Side-chain substitutions in a nanobody against a NIPSNAP domain-containing protein

The target is a NIPSNAP domain-containing protein from Flavobacteriaceae, with the sequence: MKKYFLLLVLLAAFTVKAQKTRTSPIYQLRIYEIFESNKKEFHERFRDHAMRIMKKYNFKIISIYESKSDKKTEFVYFLEWPNEVTMKKAWEDFRKDQEWIDIKKLYTEKYGDVLGNIEDRVLTKLDYSPN

The starting nanobody, numbered sequentially rather than by an antibody scheme, is: QVQLQESGGGLVQTGGSLRLSCKASGRTSSIYKMAWSRQAPGKQREFVASIRLKGNKTYYSGSVKGRFTVSRDNAKETVYLQMNDLKPEDSAVYYCAAKVKYENDYSGVNNTYWGRGTQVTVSS

In silico complex, binder last:
Amino acid sequence: MKKYFLLLVLLAAFTVKAQKTRTSPIYQLRIYEIFESNKKEFHERFRDHAMRIMKKYNFKIISIYESKSDKKTEFVYFLEWPNEVTMKKAWEDFRKDQEWIDIKKLYTEKYGDVLGNIEDRVLTKLDYSPN
Amino acid sequence: QVQLQESGGGLVQTGGSLRLSCKASGRTSSIYKMAWSRQAPGKQREFVASIRLKGNKTYYSGSVKGRFTVSRDNAKETVYLQMNDLKPEDSAVYYCAAKVKYENDYSGVNNTYWGRGTQVTVSS
């Protein structure tokens, strides 16, 4: 009797400790090279179509920016995700969305390529971040 | 792992023609699109033309449509840009790009490889 009670208490302690390993949200930085010659059409496609379809797959867009330098213009946005597995699945489902595939094709046919190079970084928020 | 080599640039008079070539080597089986972009001094890089390899669909910027033609040869490793009715504003370094899709690209990022560029100069 005492032997099995001590073993059960030890097992309960291990399970409590294991439950405390859940991670904080992760963030994703996206940087797209866009072209001044057709950036209006890129913005239209993102604002009016991509964001709506992304919402269908639970994308959480935090903020959206444009950065312009002498060398290039960039479209920059941040996403928040509960974890990397959820992020990967959402992107896979978004890429396979038939409406999104058709819209990308339509815009390329009418306006040419609306973006160039793409950069992507997965981020962990630091504990001293003000927000 | 894709290398791109542009050729065929040079000096040409207004109204003239040039044909650029871009040869791809390395892991070319992952390429789904080839594109031409250009950058003039003091300007940002801009889209010129592209070809999607499946079906050979072509796309053009408004500034070159009707004057430029992108094409691919039978070997599928070389893309051309035929530039007709050239104007001084077409003067730029022309870059070839290859867009590839990797199996583990979960984020929808299409990796782009760039060539070193070839200079086109259109004189008055």
């Amino acid at each position: 009797m005492k032997k099995y009670f001590l073993l059960l208490v030890l097992l309960a302690a291990f399970t409590v400790k294991a439950q405390k390993t859940r991670t904080s949200p992760i963030y994703q930085l996206r940087i797209y090279e866009i072209f001044e010659s057709n950036k209006k059409e890129f913005h239209e496609r993102f604002r009016d179509h991509a964001m709506r379809i992304m919402k269908k797959y639970n994308f959480k867009i935090i903020s959206i920016y444009e950065s312009k330098s002498d060398k290039k213009t960039e479209f920059v946005y941040f996403l928040e995700w509960p974890n990397e597995v959820t992020m990967k699945k959402a992107w896979e489902d978004f890429r396979k969305d038939q409406e999104w595939i058709d819209i990308k094709k339509l815009y390329t046919e009418k306006y040419g390529d609306v973006l160039g190079n793409i950069e992507d970084r997965v981020l962990t928020k630091l504990d001293y971040s003000p927000n | 792992q894709v290398q791109l080599q542009e050729s065929g640039g040079g000096l040409v008079q207004t109204g003239g023609s040039l044909r650029l070539s871009c040869k791809a080597s390395g892991r070319t089986s992952s390429i789904y699109k080839m594109a031409w972009s250009r950058q003039a001094p003091g300007k940002q890089r801009e889209f010129v033309a592209s070809i999607r390899l499946k079906g050979n669909k072509t796309y053009y910027s408004g500034s070159v449509k009707g004057r430029f033609t992108v094409s691919r040869d039978n070997a599928k490793e070389t893309v051309y840009l035929q530039m007709n009715d050239l104007k001084p504003e077409d003067s730029a370094v022309y870059y070839c790009a290859a867009k590839v899709k990797y199996e583990n690209d979960y984020s929808g990022v299409n990796n782009t490889y760039w060539g070193r560029g070839t200079q086109v100069t259109v004189s008055s």

All structures and binding effects described here are computed predictions, and none has been measured.

The first candidate, Y106->F with N110->D in the binder's CDR3, is predicted to bind more weakly than the starting design. Originally, Y106 rests against target M87 and K88, and N110 only grazes target I118. The variant cannot be placed reliably, so the cost could come from the lost hydroxyl, the added negative charge or both.

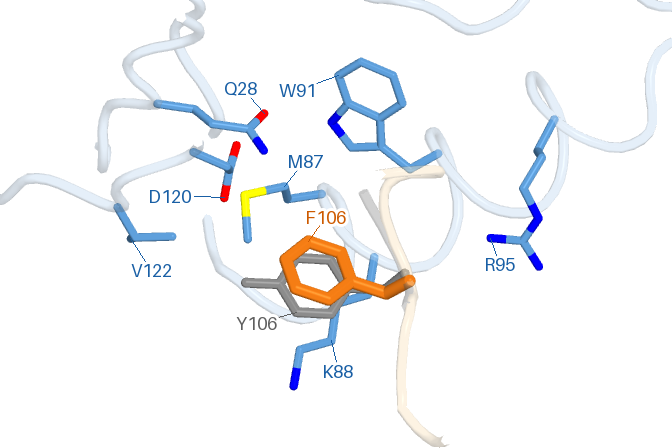
Y106->F near target M87, K88, W91 and D120, with the old side chain in gray, the new one in orange and target residues in blue. The close-ups each come from a single predicted structure, whose polar contacts are dashed; some don't hold up in repeat predictions, and the text doesn't count them.

Introducing S50->R in CDR2 together with Y106->L greatly decreases the predicted affinity. The binder's small S50 hydrogen-bonds to target D113, and arginine may be too long for that space, while leucine lacks the ring that lies against target M87 and K88. With no dependable model of the complex, neither explanation is established.

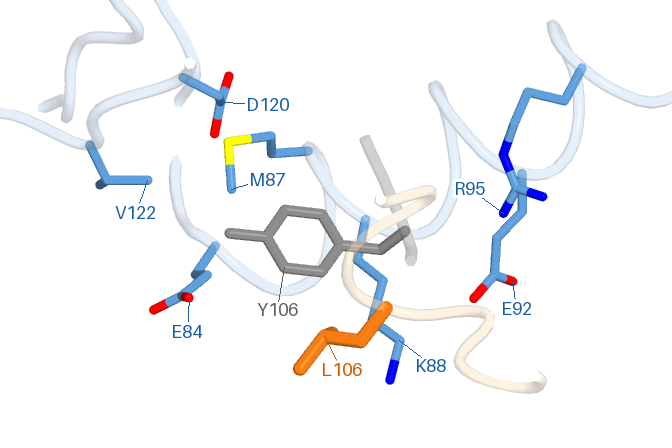
Y106->L, with the variant overlaid on the earlier design's pose, near target M87, K88 and D120.

Taken alone, Y59->S in CDR2 is predicted to bind about as tightly as the working design, which is still the starting sequence. Tyrosine leans on target T108 and E109, whereas serine hydrogen-bonds to the T108 backbone. The polar contact apparently compensates for the lost packing, but the substitution is not kept.

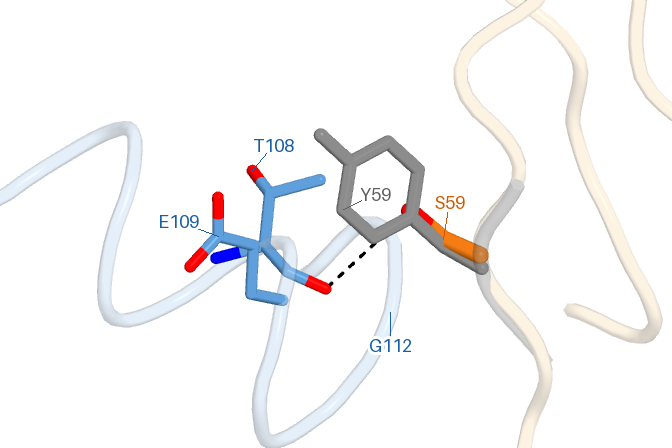
Y59->S beside target T108, E109 and G112.

The candidate combining K33->N in CDR1 with S107->N in CDR3 is expected to bind on par with the working design. The salt bridge from binder K33 to target D113 becomes a hydrogen bond. N107 keeps the backbone hydrogen bond to target R30, but gives up serine's side-chain bond to R30 and its contact with target W91, touching target D120 instead. Nearby, binder S50 loses its bond to D113 and binder K57 trades its salt bridge with target E109 for packing. These exchanges seem to balance, and neither substitution is retained.

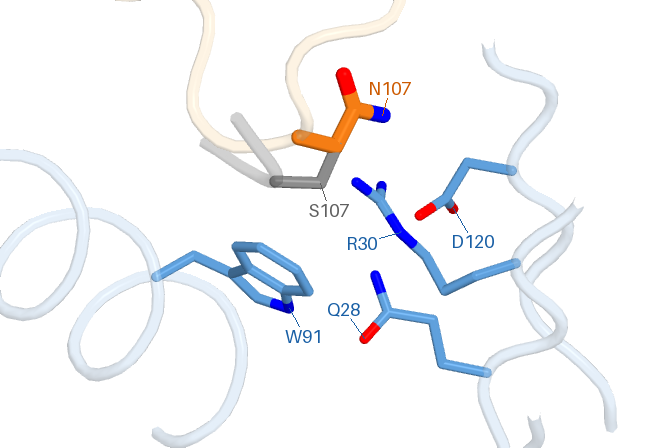
S107->N among target Q28, R30, W91 and D120.

Introducing K101->R into CDR3 leaves the predicted affinity essentially unchanged. Lysine sits close to the positively charged target R95, and arginine preserves that like-charge pairing, which probably explains why little is gained or lost.

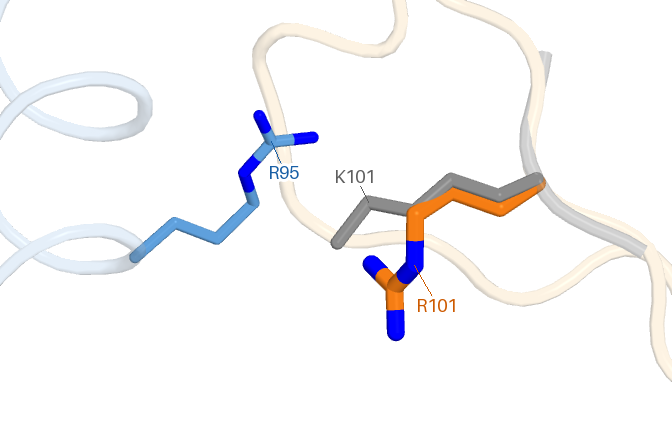
K101->R next to target R95.

On its own, S107->T roughly matches the working design in modelled affinity. Like asparagine, threonine loses the side-chain bond to target R30 and shifts from target W91 to D120, while the backbone bond to R30 survives. This suggests that the main chain matters more here than the serine hydroxyl.

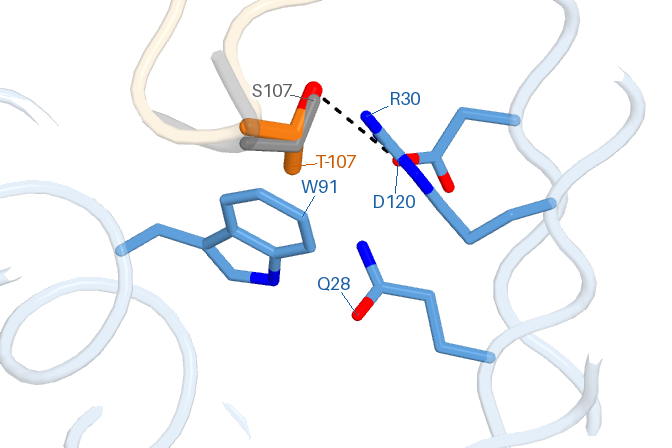
S107->T with target Q28, R30, W91 and D120.

The Y59->H and Y106->H candidate is expected to bind much more weakly than the working design. Smaller, more polar rings replace the tyrosines that cover target T108 and E109 and target M87 and K88, and no trustworthy pose results. Since position 59 tolerates serine, suspicion falls on position 106, although this pair cannot separate them.

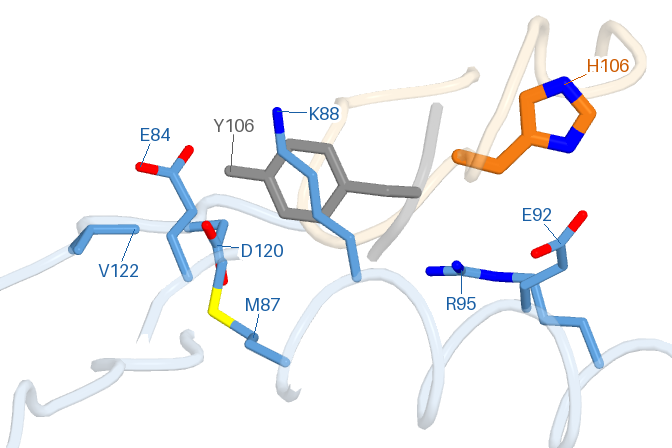
Y106->H near target M87, K88, R95 and D120.

Introducing S107->R and V109->I into CDR3 has little effect on the computed affinity. R107 retains the backbone bond to target R30 and the contact with W91, and adds a salt bridge to target D120. Binder V109 touches both target I118 and D120, but isoleucine touches only D120. The new charge pair may be offset by lost contacts or may simply contribute little, and the starting sequence remains the working design.

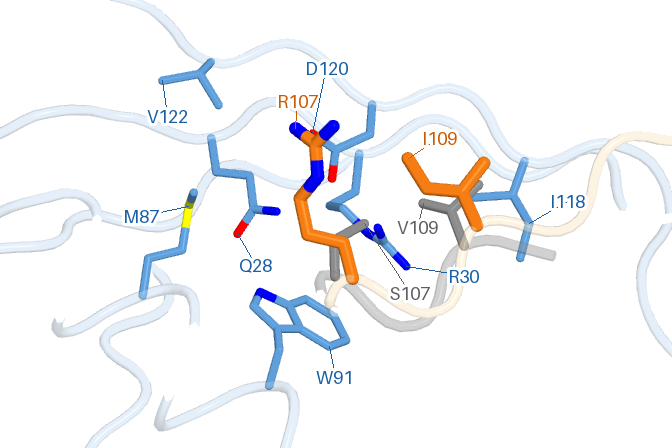
S107->R and V109->I around target R30, W91, I118 and D120.

By itself, S50->K is predicted to bind far less tightly than the working design. Lysine could in principle pair with target D113, the hydrogen-bond partner of serine, yet the complex can no longer be modelled with confidence. Together with the earlier arginine candidate, this suggests that a long cation does not fit here, perhaps because binder K33 already occupies the space beside D113.

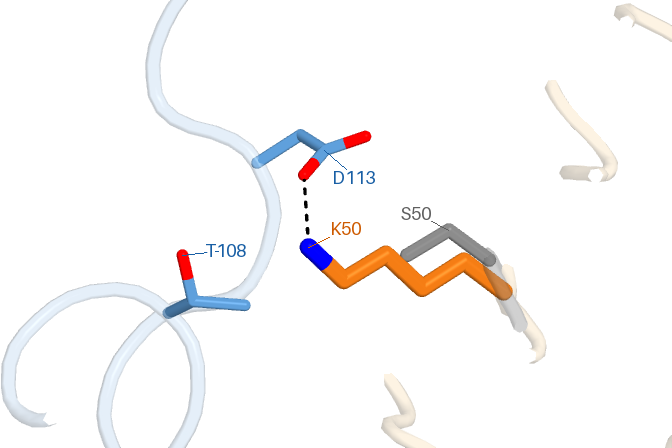
S50->K near target T108 and D113.

The candidate carrying V109->A and T112->V in CDR3 is expected to bind much more strongly than the working design. A109 lies along target I118, E119 and D120, where valine reaches only I118 and D120. V112 brushes target G116 as well as N117, which threonine already skims. Binder N110 gains a backbone-to-backbone hydrogen bond with target I118, while binder S107 leaves target W91. A smaller residue at 109 plausibly lets the loop settle against the target strand, though the credit belongs to the pair. This becomes the working design.

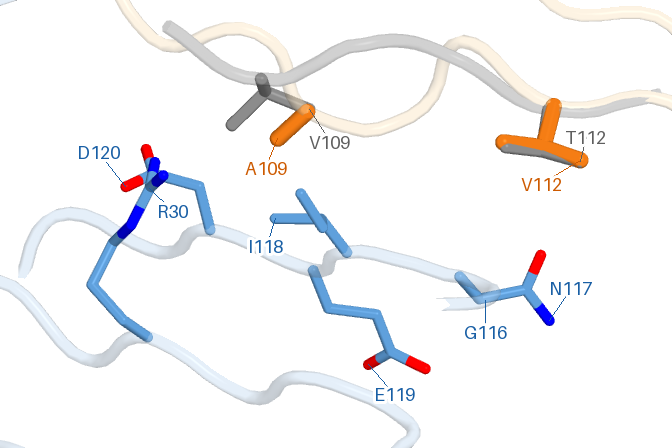
V109->A and T112->V along target G116, N117, I118, E119 and D120.

Introducing S29->D in CDR1 with S107->A leaves the modelled affinity about the same. Binder position 29 has no lasting target contact with either side chain, and A107 keeps the backbone bond to target R30, again implying that the hydroxyl is dispensable. Neither is carried forward.

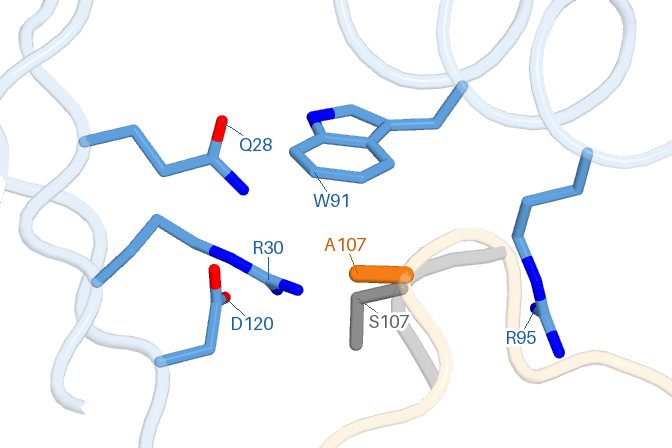
S107->A near target R30, W91 and D120.

Taken together, R52->W in CDR2 and N110->Q give a candidate predicted to bind less tightly than the working design. Binder position 52 makes no steady contact before or after. Q110 keeps the backbone pairing with target I118, adds packing against it and hydrogen-bonds to the target G116 backbone. Binder K99 gains a salt bridge to target D113, while framework Q44 loses contacts with target K71, K72 and T73 and picks up target E36. The contacts do not clearly account for the decline, and the pair is set aside.

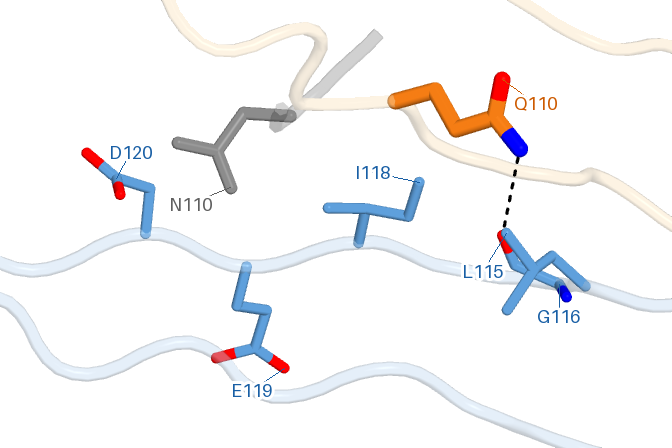
N110->Q beside target L115, G116 and I118.

The candidate pairing I31->V in CDR1 with N110->Q is expected to bind more strongly than the working design. Neither residue at binder position 31 engages the target steadily. Q110 again reaches the target G116 backbone and lies against I118, presumably through its extra methylene, while binder K99 again pairs with target D113 and binder Q44 sheds some contacts. Because glutamine behaves alike in both candidates, R52->W probably causes the previous decline, but the present gain cannot be assigned to one substitution. Both enter the working design.

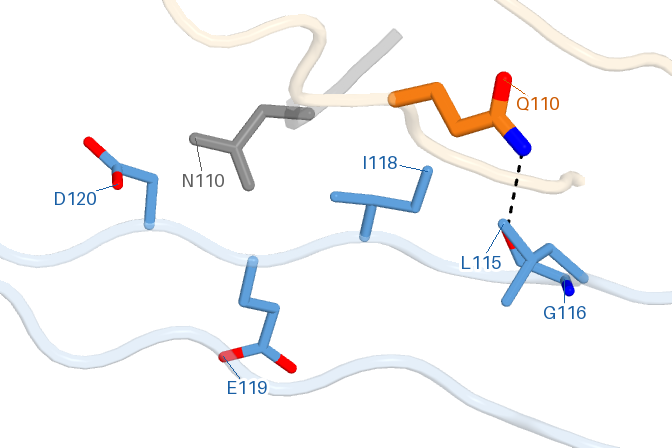
N110->Q with target G116, I118, E119 and D120.

Introducing N111->T into CDR3 increases the predicted affinity. Asparagine and threonine both make only glancing contact with target N117, so the contacts offer no explanation. Threonine's β-branched side chain may favor an extended backbone alongside the target strand. The substitution is kept.

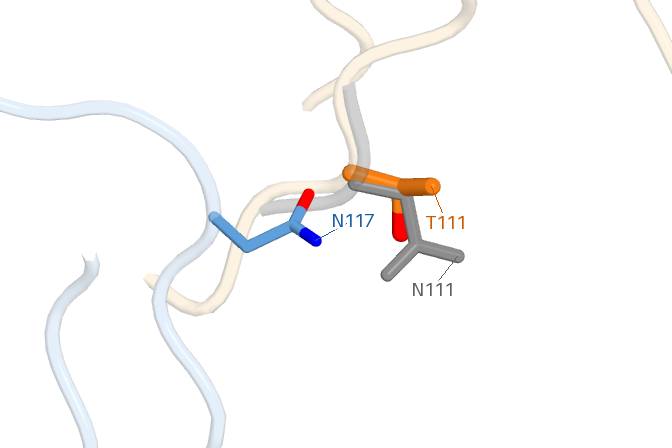
N111->T next to target N117.

In combination, Y106->I and S107->A give a candidate computed to bind far less tightly than the working design. By now binder Y106 lies against target M87, K88 and W91 and hydrogen-bonds to target D120. Isoleucine keeps K88 and W91 and adds target E92 and a backbone bond to target R95, but loses M87 and the D120 bond. A107 holds its backbone bond to target R30 and touches W91 instead of D120. Since alanine is tolerated in an earlier candidate, losing the tyrosine is the likelier cause.

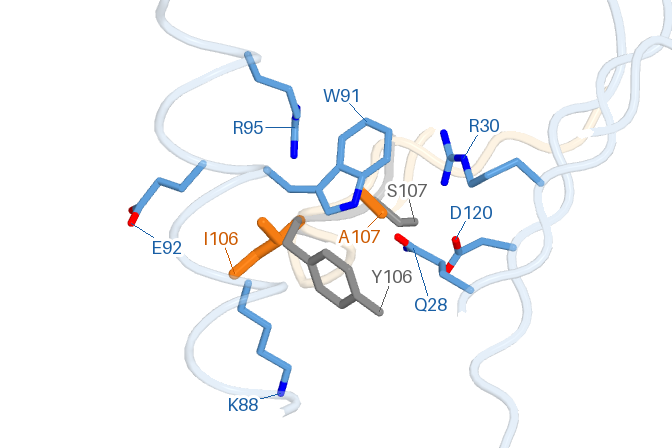
Y106->I and S107->A among target R30, K88, W91, E92 and D120.

The Y106->R candidate is expected to bind much more weakly than the working design. Arginine loses the tyrosine's packing and its bond to target D120, making only a backbone bond to target R95, while binder D105 loses its own bond to R95. Small gains elsewhere do not compensate. This single substitution shows the importance of position 106, where a flexible cation seems ill suited to a partly hydrophobic site flanked by target K88 and R95.

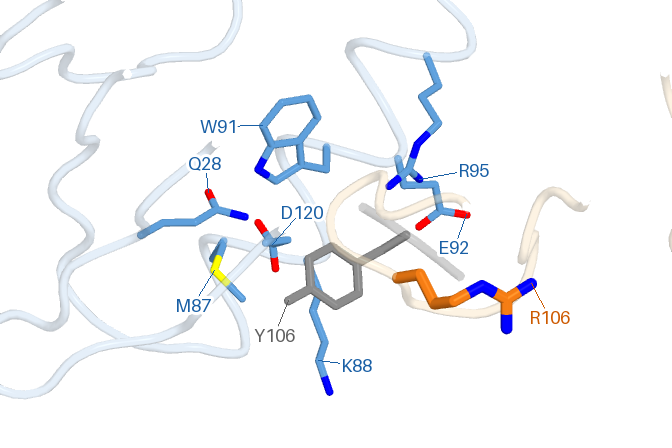
Y106->R near target M87, K88, W91, R95 and D120.

The best design overall carries I31->V, V109->A, N110->Q, N111->T and T112->V, and is predicted, with a confidently modelled interface, to bind much more strongly than the start. Its sequence is: QVQLQESGGGLVQTGGSLRLSCKASGRTSSVYKMAWSRQAPGKQREFVASIRLKGNKTYYSGSVKGRFTVSRDNAKETVYLQMNDLKPEDSAVYYCAAKVKYENDYSGAQTVYWGRGTQVTVSS

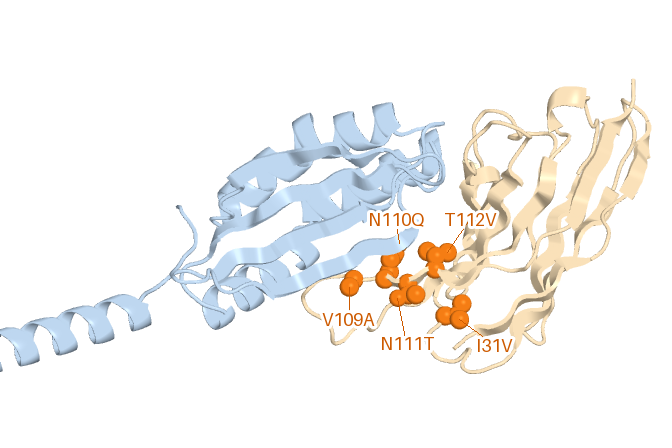
The whole final complex, with the target in pale blue, the binder in pale orange and side chains that differ from the start as orange spheres.

The predictions favor a binder anchored by tyrosine at 106, its ring against target M87, K88 and W91 and its hydroxyl available to target D120. Every candidate replacing it fares worse, although only arginine is tested alone. They also favor a CDR3 that follows target G116 to D120 closely, with a small residue at 109, glutamine at 110, threonine at 111 and valine at 112, of which only the threonine's benefit is isolated. Binder position 107 bonds to target R30 through its backbone and accepts varied side chains.

Around target D113, the favored arrangement is a small hydrogen-bonding serine at binder position 50, with binder K33 and K99 supplying salt bridges, though asparagine at 33 appears tolerable. Binder K57 pairs with target E109, position 59 accepts tyrosine or serine, and framework Q44 and F47, never varied, complete the interface. The predictions argue against long positive side chains at 50, against replacing Y106 and, less certainly, against tryptophan at 52.